The target is the putative N-acetyltransferase YjcF from Gammaproteobacteria.

Target sequence, whose residues carry no prefix: MKVLTSDWNSSKAQLSFVRRQVFILELGIDEQDEWDDKDEDAIHFVAFGTTAVPVGVCRLTEDGQISRLAVLPNYRQQGNGTLLLRKAIQVAREMQIRQVYLHAMVDVQIFYQAHGFSTDGRIFMQAGKPHVKMVREI

Starting antibody Fv, numbered sequentially along its heavy (H:) and light (L:) chains: VH: QVQLVQSGAEVKKPGASVKVSCKAFGYTFTDIIIHWVRQAPGQGLEWVGWIDGDDGETNYAQKFQGRVTMTRDTSISTAYMELSRLRSDDTAVYYCARWDPDTDSDEYKAYWGQGTMVTVSS VL: DIQMTQSPSSVSASVGDRVTIACRASQSIISYINWYQQRPGKAPQLLIYAIDALASGVPSRFSGSGSGTDFTLTINSLQPEDFATYYCQQAGEDTVTFGGGTKLEIK

Predicted starting complex, target first:
């Protein structure tokens, strides 16, 4: 089993490590835009390699938003993003959430479409990058 | 409580084999990866490889490929490391370790066995 | 495979001193770095994980930092119980590499 369902206090170091590498260092998102006040009340997911290296992360908030989905560059296209997303959806179902949603960067819409998400609304700018809301009934 | 308990010290002659055991307590053995690390007297830590408790998949450091075999017995939650064609420079303390995330803790954990001294001498 | 070069191999220092131990990766890739403390005759104990996170029960005089290929462990205000050997560890997806170790001797 490679995906841990966790909380912020238990996995903060692993969550922060992956987010810093992907969102701040790779994608250039400003530090102050990455860290918000939702982490302590959210459910978090961490994918680990066999050496216990955290390779990917994801966040689910109580309202059904999936956010902060990130996989380290060297571990992409190996199913880690799919495992994280499936786990988040599974937990959302267990919480009796009927619709999940996310704000996808436009250039990764195809990944979410393959997982049953549909666009809902127009393109908007967030953290300097174009995004679109996507939703899925569960 | 999570604990790794290893078999006792071994004395072997060059050319023989040794098999060290590592019994896991406190978790479902099929959920963990057991790593093996050795340390020659006065020397640093050297990673030997890992075994997956679930399916028995292994990965060995290149230095040990062809001489090490790792196995497990899920019915008794035990991993084994066997090193063949022993040489005097295989004299070391051999540790098992698990570095898997812990679902009941708010921190990353590293668990190590107590170590097994293997002495290879003529 | 990644090689981890750790320096110095040994250091002598007095109680109260600040000590810095360096670890360099042979390649500039994302490096997940842990630090272990090992007392004589004992198994290693986790000190720092994820580059800079303190393991439970580790005093705040220990800190980790670094990025790219260069990582450090710093001990501020050295105490007598800090006499030990320190190892960095790089974890890749399915392989692990340790640094050569730094033996810290207290004068």
């Amino acid at each position: 089993m490679k995906v841990l369902t966790s909380d912020w206090n238990s996995s903060k170091a692993q969550l922060s490590f992956v987010r810093r590498q992907v969102f701040i260092l790779e994608l250039g998102i400003d530090e102050q835009d990455e860290w918000d006040d939702k982490d302590e009340d959210a459910i978090h997911f961490v994918a680990f390699g066999t050496t216990a290296v955290p390779v990917g992360v994801c966040r689910l908030t109580e309202d059904g938003q999936i956010s902060r989905l990130a996989v380290l560059p060297n571990y992409r296209q190996q199913g880690n993003g799919t495992l994280l997303l499936r786990k988040a959806i599974q937990v959302a179902r267990e919480m009796q959430i009927r619709q999940v949603y996310l704000h996808a960067m436009v250039d990764v819409q195809i990944f979410y479409q393959a997982h049953g998400f549909s666009t809902d609304g127009r393109i908007f700018m967030q953290a300097g990058k174009p995004h679109v809301k996507m939703v899925r009934e569960i | 409580q999570v604990q790794l308990v290893q078999s006792g010290a071994e004395v072997k002659k060059p050319g023989a084999s040794v098999k060290v055991s590592c019994k896991a307590f406190g978790y479902t053995f099929t959920d963990i990866i057991i790593h093996w690390v050795r340390q020659a007297p006065g020397q640093g830590l050297e990673w030997v490889g890992w075994i997956d408790g679930d399916d028995g998949e292994t990965n060995y450091a290149q230095k040990f490929q062809g001489r090490v075999t790792m196995t497990r017995d899920t019915s008794i939650s035990t991993a084994y490391m066997e090193l063949s064609r022993l040489r005097s420079d295989d004299t070391a303390v051999y540790y098992c370790a698990r570095w898997d995330p812990d679902t009941d803790s708010d921190e990353y954990k590293a668990y190590w066995g107590q170590g097994t001294m293997v002495t290879v001498s003529s | 495979d990644i090689q981890m070069t750790q320096s110095p191999s040994s250091v002598s220092a007095s109680v109260g001193d600040r000590v810095t131990i360096a670890c360099r990766a042979s390649q500039s890739i994302i490096s997940y770095i842990n630090w272990y403390q090992q007392r004589p005759g004992k198994a290693p104990q986790l000190l720092i994980y994820a580059i800079d996170a303190l393991a439970s029960g580790v005093p705040s005089r220990f800190s980790g930092s670094g990025s790219g290929t260069d990582f450090t462990l710093t001990i501020n205000s050295l105490q007598p119980e800090d006499f030990a050997t320190y190892y960095c560890q790089q974890a890749g997806e399915d392989t692990v590499t340790f640094g050569g170790g730094t033996k810290l001797e207290i004068k």

All structures here are computed predictions, and all outcomes are calculated from their interfaces rather than measured.

The first mutant, L:I51W in CDR-L2, ranks lower than the starting design. The original isoleucine rests against F17, an aromatic residue on a target helix. With tryptophan, the antibody cannot be placed reliably on the target, so there are no new contacts to inspect. The indole may be too bulky for a space that suits isoleucine.

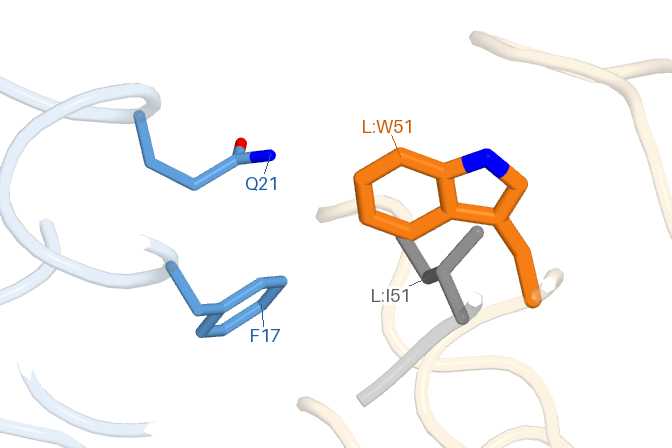
L:I51W beside target F17 and Q21, with the old side chain in gray, the new one in orange and target residues in blue. Each close-up shows one of several predicted models, with close polar atoms joined by dashes; the text goes by what most predictions agree on, which may be fewer bonds.

H:S105N/L:V96G, which alters both third CDRs, is predicted to be strongly deleterious. In the starting design, H:S105 only grazes S10, while L:V96 packs against T51 in a target loop. The mutant has no dependable docking position. Removing the valine side chain plausibly leaves a gap beside T51, but the effects of the two edits cannot be separated.

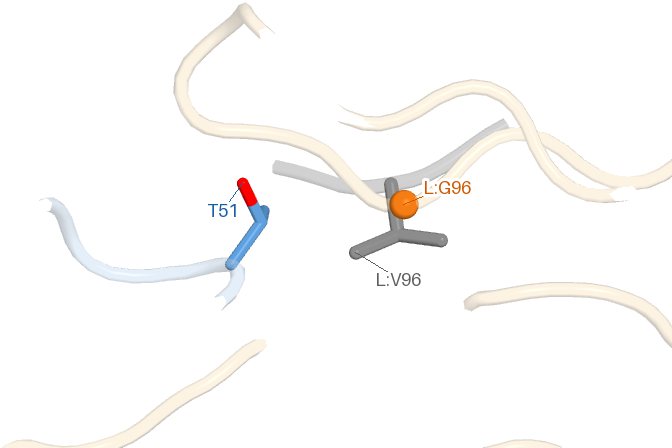
The L:V96G edit next to target T51.

With H:D106G/H:A110D in CDR-H3, the modelled interface improves greatly, and this mutant becomes the best design so far. H:D106 lies against S10, whereas the glycine only brushes L4 and S10. Neither residue at H:110 keeps a steady contact with the target. Elsewhere, H:I33 gains packing against T50, and a hydrogen bond between the backbones of L:E93 and T50 is lost. These contacts do not explain so large a gain. Glycine's flexibility or the relocated negative charge may help the loop settle, but neither edit is tested alone.

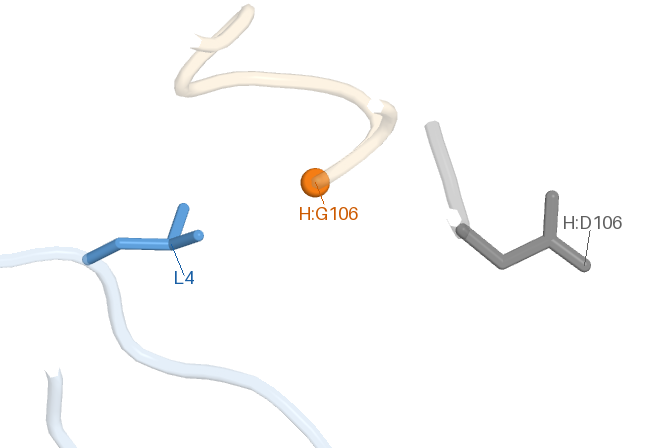
H:D106G near target L4, with the old binder laid onto the new pose.

H:W99N/L:A53I ranks far lower than the best design so far. Both original residues make only light contact: H:W99 in CDR-H3 with T51 and A52, and L:A53 in CDR-L2 with A13. No trustworthy pose emerges for the mutant, which leaves the cause open. The tryptophan might support the shape of its loop, or the larger isoleucine might crowd the helix at A13.

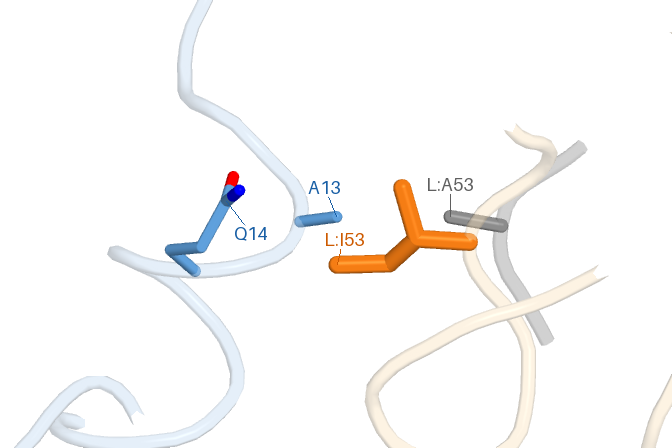
L:A53I near target A13 and Q14, with the mutant laid onto the earlier design's pose.

The CDR-H3 pair H:T103S/H:G106V is predicted to be neutral and is not carried forward. Serine at H:103 skims K2 and L4 just as threonine does. Valine at H:106 makes firmer contact with S10 than glycine, while L:E93 loses a backbone hydrogen bond to T50. These changes may offset each other, or contact with S10 may simply be worth little.

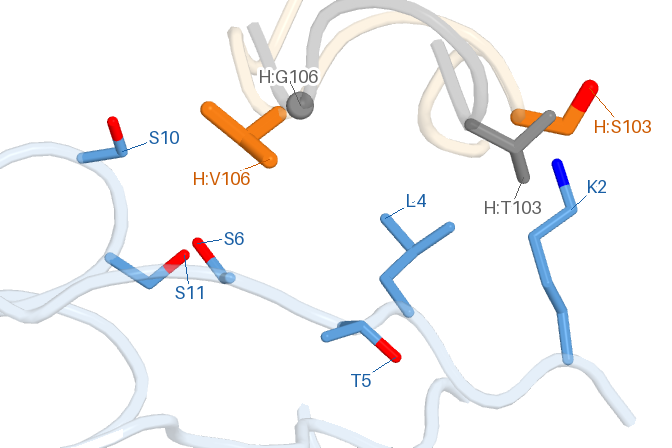
H:T103S/H:G106V with target K2, L4, T5, S6, S10 and S11.

H:Y108L/L:A91P ranks higher, and both edits join the best design so far. In CDR-H3, the tyrosine's packing against A52 gives way to glancing leucine contacts with Q14 and A52. In CDR-L3, proline settles against T51, where alanine only just reaches T51 and V53. H:D102 also gains contact with L4, and L:Y32 forms a hydrogen bond to Q14, although L:A50 loses its packing on A13. Proline may stiffen its loop while adding nonpolar surface, and the smaller leucine may leave room around Q14. The gain can only be assigned to the pair.

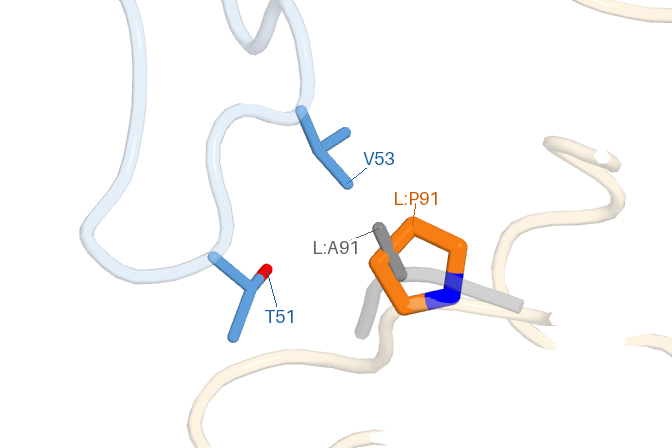
The L:A91P edit beside target T51 and V53.

Under L:V96Q, the modelled interface deteriorates sharply. The CDR-L3 valine sits against T51, and with glutamine the complex can no longer be modelled with confidence. Together with the earlier mutant carrying glycine here, this suggests that the site needs a compact nonpolar side chain, which a longer, polar amide cannot replace.

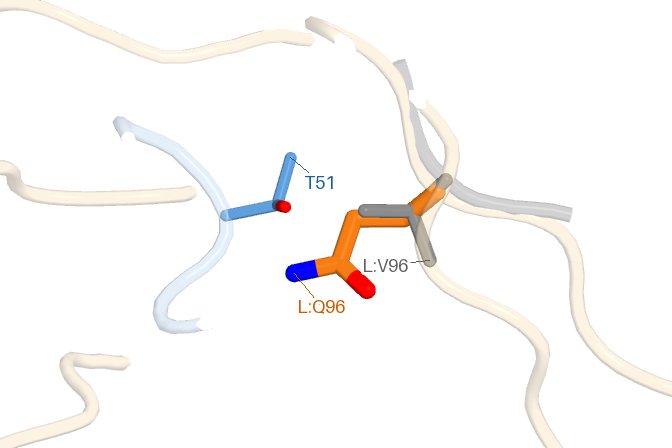
L:V96Q alongside target T51.

The single edit H:G106L is predicted to be beneficial and is carried into the best design so far. Glycine only skims S10, S11 and Q14. Leucine packs against S11 and the strand residues L4, S6, V46 and F48, and the position gains a backbone hydrogen bond to Q14. Nearby in CDR-H3, H:P101 takes over contact with L4 from H:D102, and H:D104 gains a backbone hydrogen bond to S6. Leucine appears long enough to reach a largely hydrophobic patch that the shorter valine and the charged aspartate miss in their respective designs.

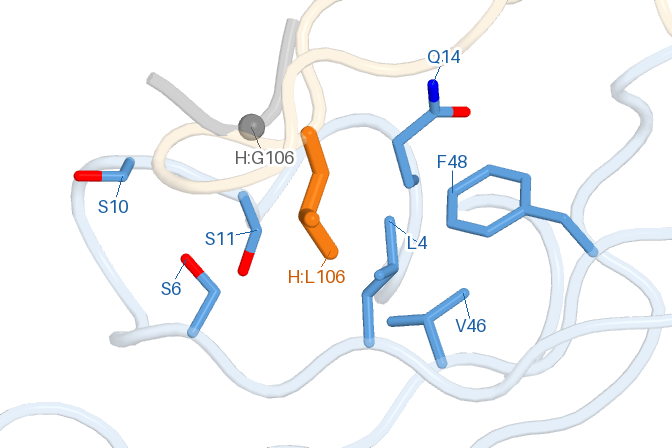
H:G106L among target L4, S6, S10, S11, Q14, V46 and F48.

L:Y32D in CDR-L1 ranks far lower. The tyrosine both hydrogen bonds to Q14 and lies against F17, V53 and P54, while the aspartate mutant yields no reliable pose. A short, charged side chain probably cannot cover this nonpolar surface, and burying it there would mean stripping away its water at considerable cost.

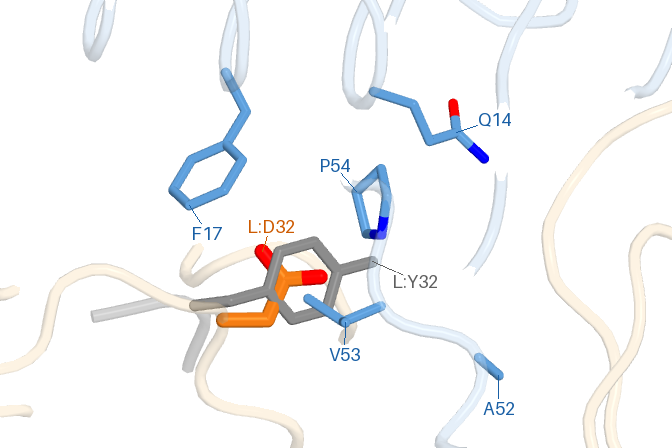
L:Y32D with target Q14, F17, A52, V53 and P54.

For H:L106G/L:G92N, the prediction is strongly deleterious. Glycine at H:106 gives up the hydrophobic patch, and the contacts of H:P101 with L4 and H:D104 with S6 disappear. In CDR-L3, L:G92 makes a backbone hydrogen bond to T51, but asparagine holds no lasting contact. New contacts from H:H35 to T50 and T51 do not compensate. The drop exceeds the difference between leucine and glycine alone, suggesting that L:G92N does harm of its own, perhaps because the loop needs glycine's small size or backbone freedom.

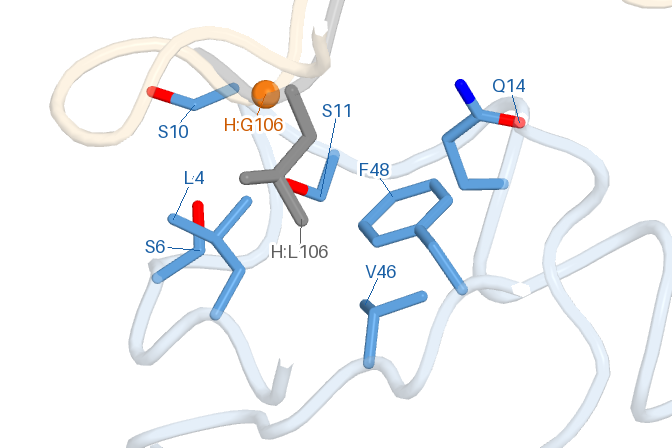
The H:L106G edit, shown with target L4, S6, S10, S11, Q14, V46 and F48.

With H:W99M/L:E93L, the modelled interface deteriorates greatly. Methionine at H:99 brushes A52 much as tryptophan does. L:E93 in CDR-L3 packs against Y75, makes a backbone hydrogen bond to it and also hydrogen bonds to Q78. Leucine lies against N74 and Y75 without those bonds. H:H35 gains a hydrogen bond to the T50 backbone, but CDR-H3 loses its bonds to S6 and Q14 and its packing on S11. Either the missing polar contacts at L:93 or a less well supported CDR-H3 could account for the result.

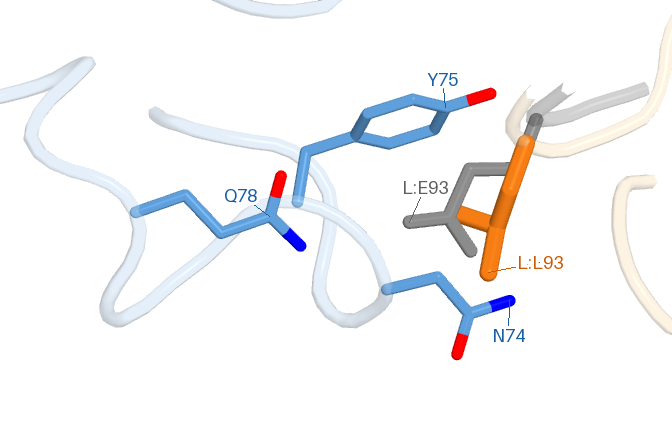
The L:E93L edit near target N74, Y75 and Q78.

H:S105E in CDR-H3 ranks far below the best design so far. Serine makes only marginal contact with S6, S10 and S11, and glutamate has no persistent partner on the target, so the contacts do not explain the size of the loss. Since the earlier mutant containing H:S105N also ranks far lower, the loop may need a small residue here to keep its shape.

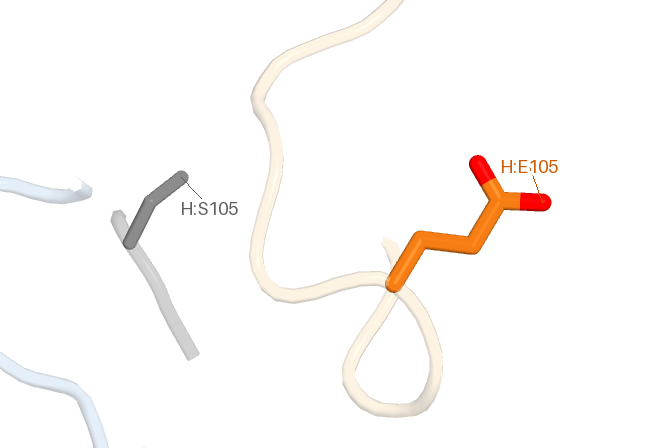
H:S105E with the old binder laid onto the new pose and no target residue close enough to draw.

L:E93G is predicted to be highly deleterious. The glutamate's contacts with Y75 and Q78 vanish, glycine forms backbone hydrogen bonds with T50 instead, and the antibody shifts on the target. H:I33 picks up K2 and H:H35 engages T50, while H:P101 and H:L106 lose their packing on L4 and H:D104 loses its bond to S6. Because this edit comes alone, it suggests that the L:93 side chain helps hold the orientation in which CDR-H3 meets the target's strands.

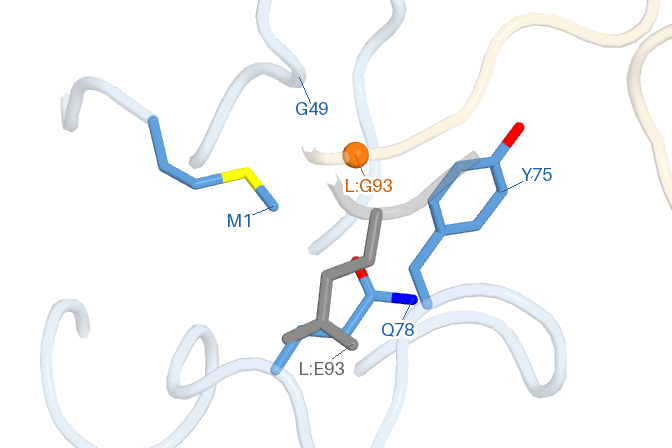
L:E93G with target M1, G49, Y75 and Q78, the old binder laid onto the new pose.

The mutant H:I33V/H:L106G ranks lower. Shortening the CDR-H1 isoleucine to valine reduces its packing against T50 to a faint touch. Glycine at H:106 again leaves the hydrophobic patch uncovered, and the neighbouring loop contacts with L4 and S6 are lost. Removing the leucine could explain the whole decline, so any separate cost of H:I33V is uncertain.

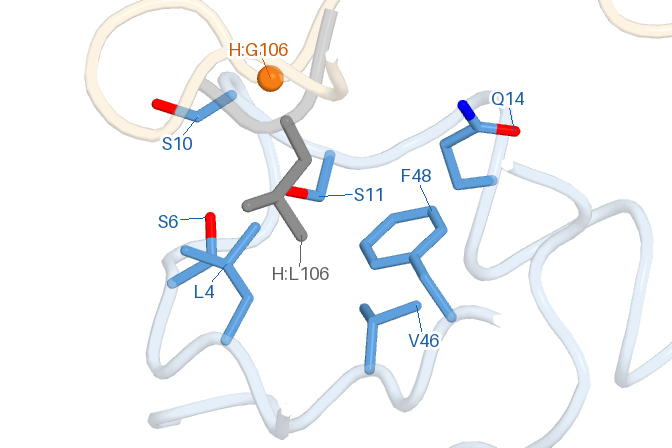
The H:L106G edit amid target L4, S6, S10, S11, Q14, V46 and F48.

When L:A50F is introduced into CDR-L2, the modelled interface deteriorates severely. Alanine scarcely reaches A13 and Q14, whereas phenylalanine presses against both and against F17, and L:E93 gains contact with N74. However, Q14 loses its hydrogen bond with L:Y32 and its packing with the framework residue L:Y49, and the bond from H:D104 to S6 also goes. The ring seems to gain its contacts by disturbing a better arrangement around Q14.

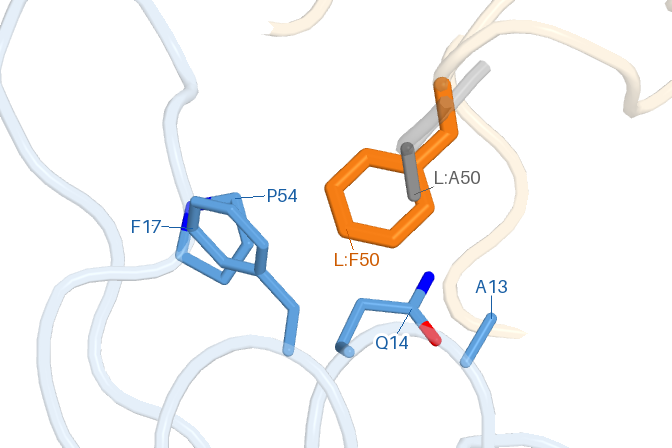
L:A50F beside target A13, Q14, F17 and P54.

H:L106G/L:E93K is predicted to be deleterious. Lysine still packs against Y75 and has a backbone hydrogen bond to T50, but lacks the glutamate's bonds to Y75 and Q78. Glycine at H:106 only grazes S10 and S11, the loop contacts with L4 and S6 go again, and L:Y32 loses its packing on V53. New contacts of H:D31 with K2 and H:H35 with T51 do not make up the difference. The decline is comparable to that expected from losing leucine alone, so lysine may be better tolerated at L:93 than glycine is.

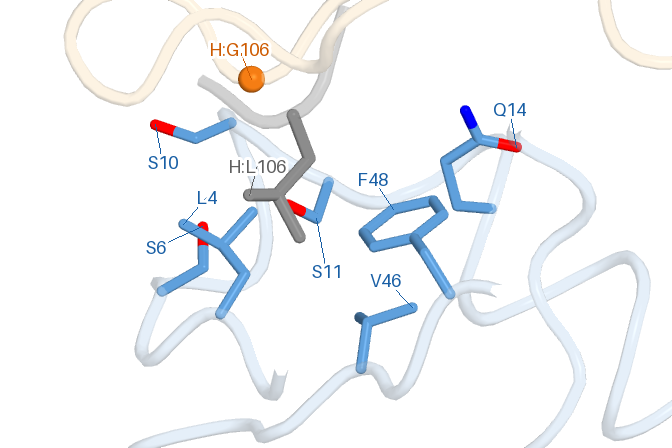
The H:L106G edit in relation to target L4, S6, S10, S11, Q14, V46 and F48.

The best design overall is the mutant produced by H:G106L. It differs from the starting design by H:D106L/H:Y108L/H:A110D/L:A91P, ranks far higher and has a confidently predicted interface.

Its sequence is: VH: QVQLVQSGAEVKKPGASVKVSCKAFGYTFTDIIIHWVRQAPGQGLEWVGWIDGDDGETNYAQKFQGRVTMTRDTSISTAYMELSRLRSDDTAVYYCARWDPDTDSLELKDYWGQGTMVTVSS VL: DIQMTQSPSSVSASVGDRVTIACRASQSIISYINWYQQRPGKAPQLLIYAIDALASGVPSRFSGSGSGTDFTLTINSLQPEDFATYYCQQPGEDTVTFGGGTKLEIK

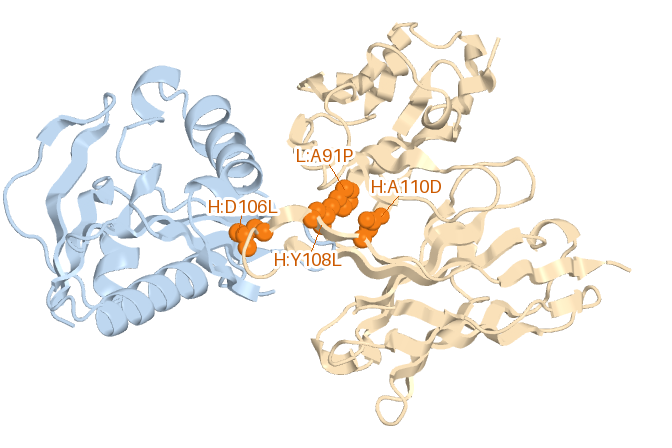
The whole final complex, with the target in pale blue, the binder in pale orange and the side chains that differ from the start as orange spheres.

The predictions favor a binder that covers the target's nonpolar patches while preserving the hydrogen bonds around them. On the strand surface formed by L4, V46 and F48, they favor leucine at H:106, supported by H:P101 and by backbone hydrogen bonds to S6 and Q14. At F17, V53 and P54, they favor tyrosine at L:32, which supplies an aromatic face and a hydrogen bond to Q14, with L:I30 and L:I51 adding aliphatic contact on F17. Along the loop containing T50 and T51, the preferred arrangement has a compact valine at L:96 and glycine at L:92, with H:I33 and H:W50 against T50. Glutamate is the best supported choice at L:93, where it engages Y75 and Q78. H:L108, H:D110 and L:P91 belong to favorable pairs of edits, although their individual worth is unresolved.

The predictions disfavor large aromatic side chains at L:50 and L:51, aspartate at L:32, a long polar side chain at L:96, and glycine in place of H:L106 or L:E93. They also favor keeping H:S105 small and, less certainly, retaining H:W99, even though neither makes much direct contact with the target.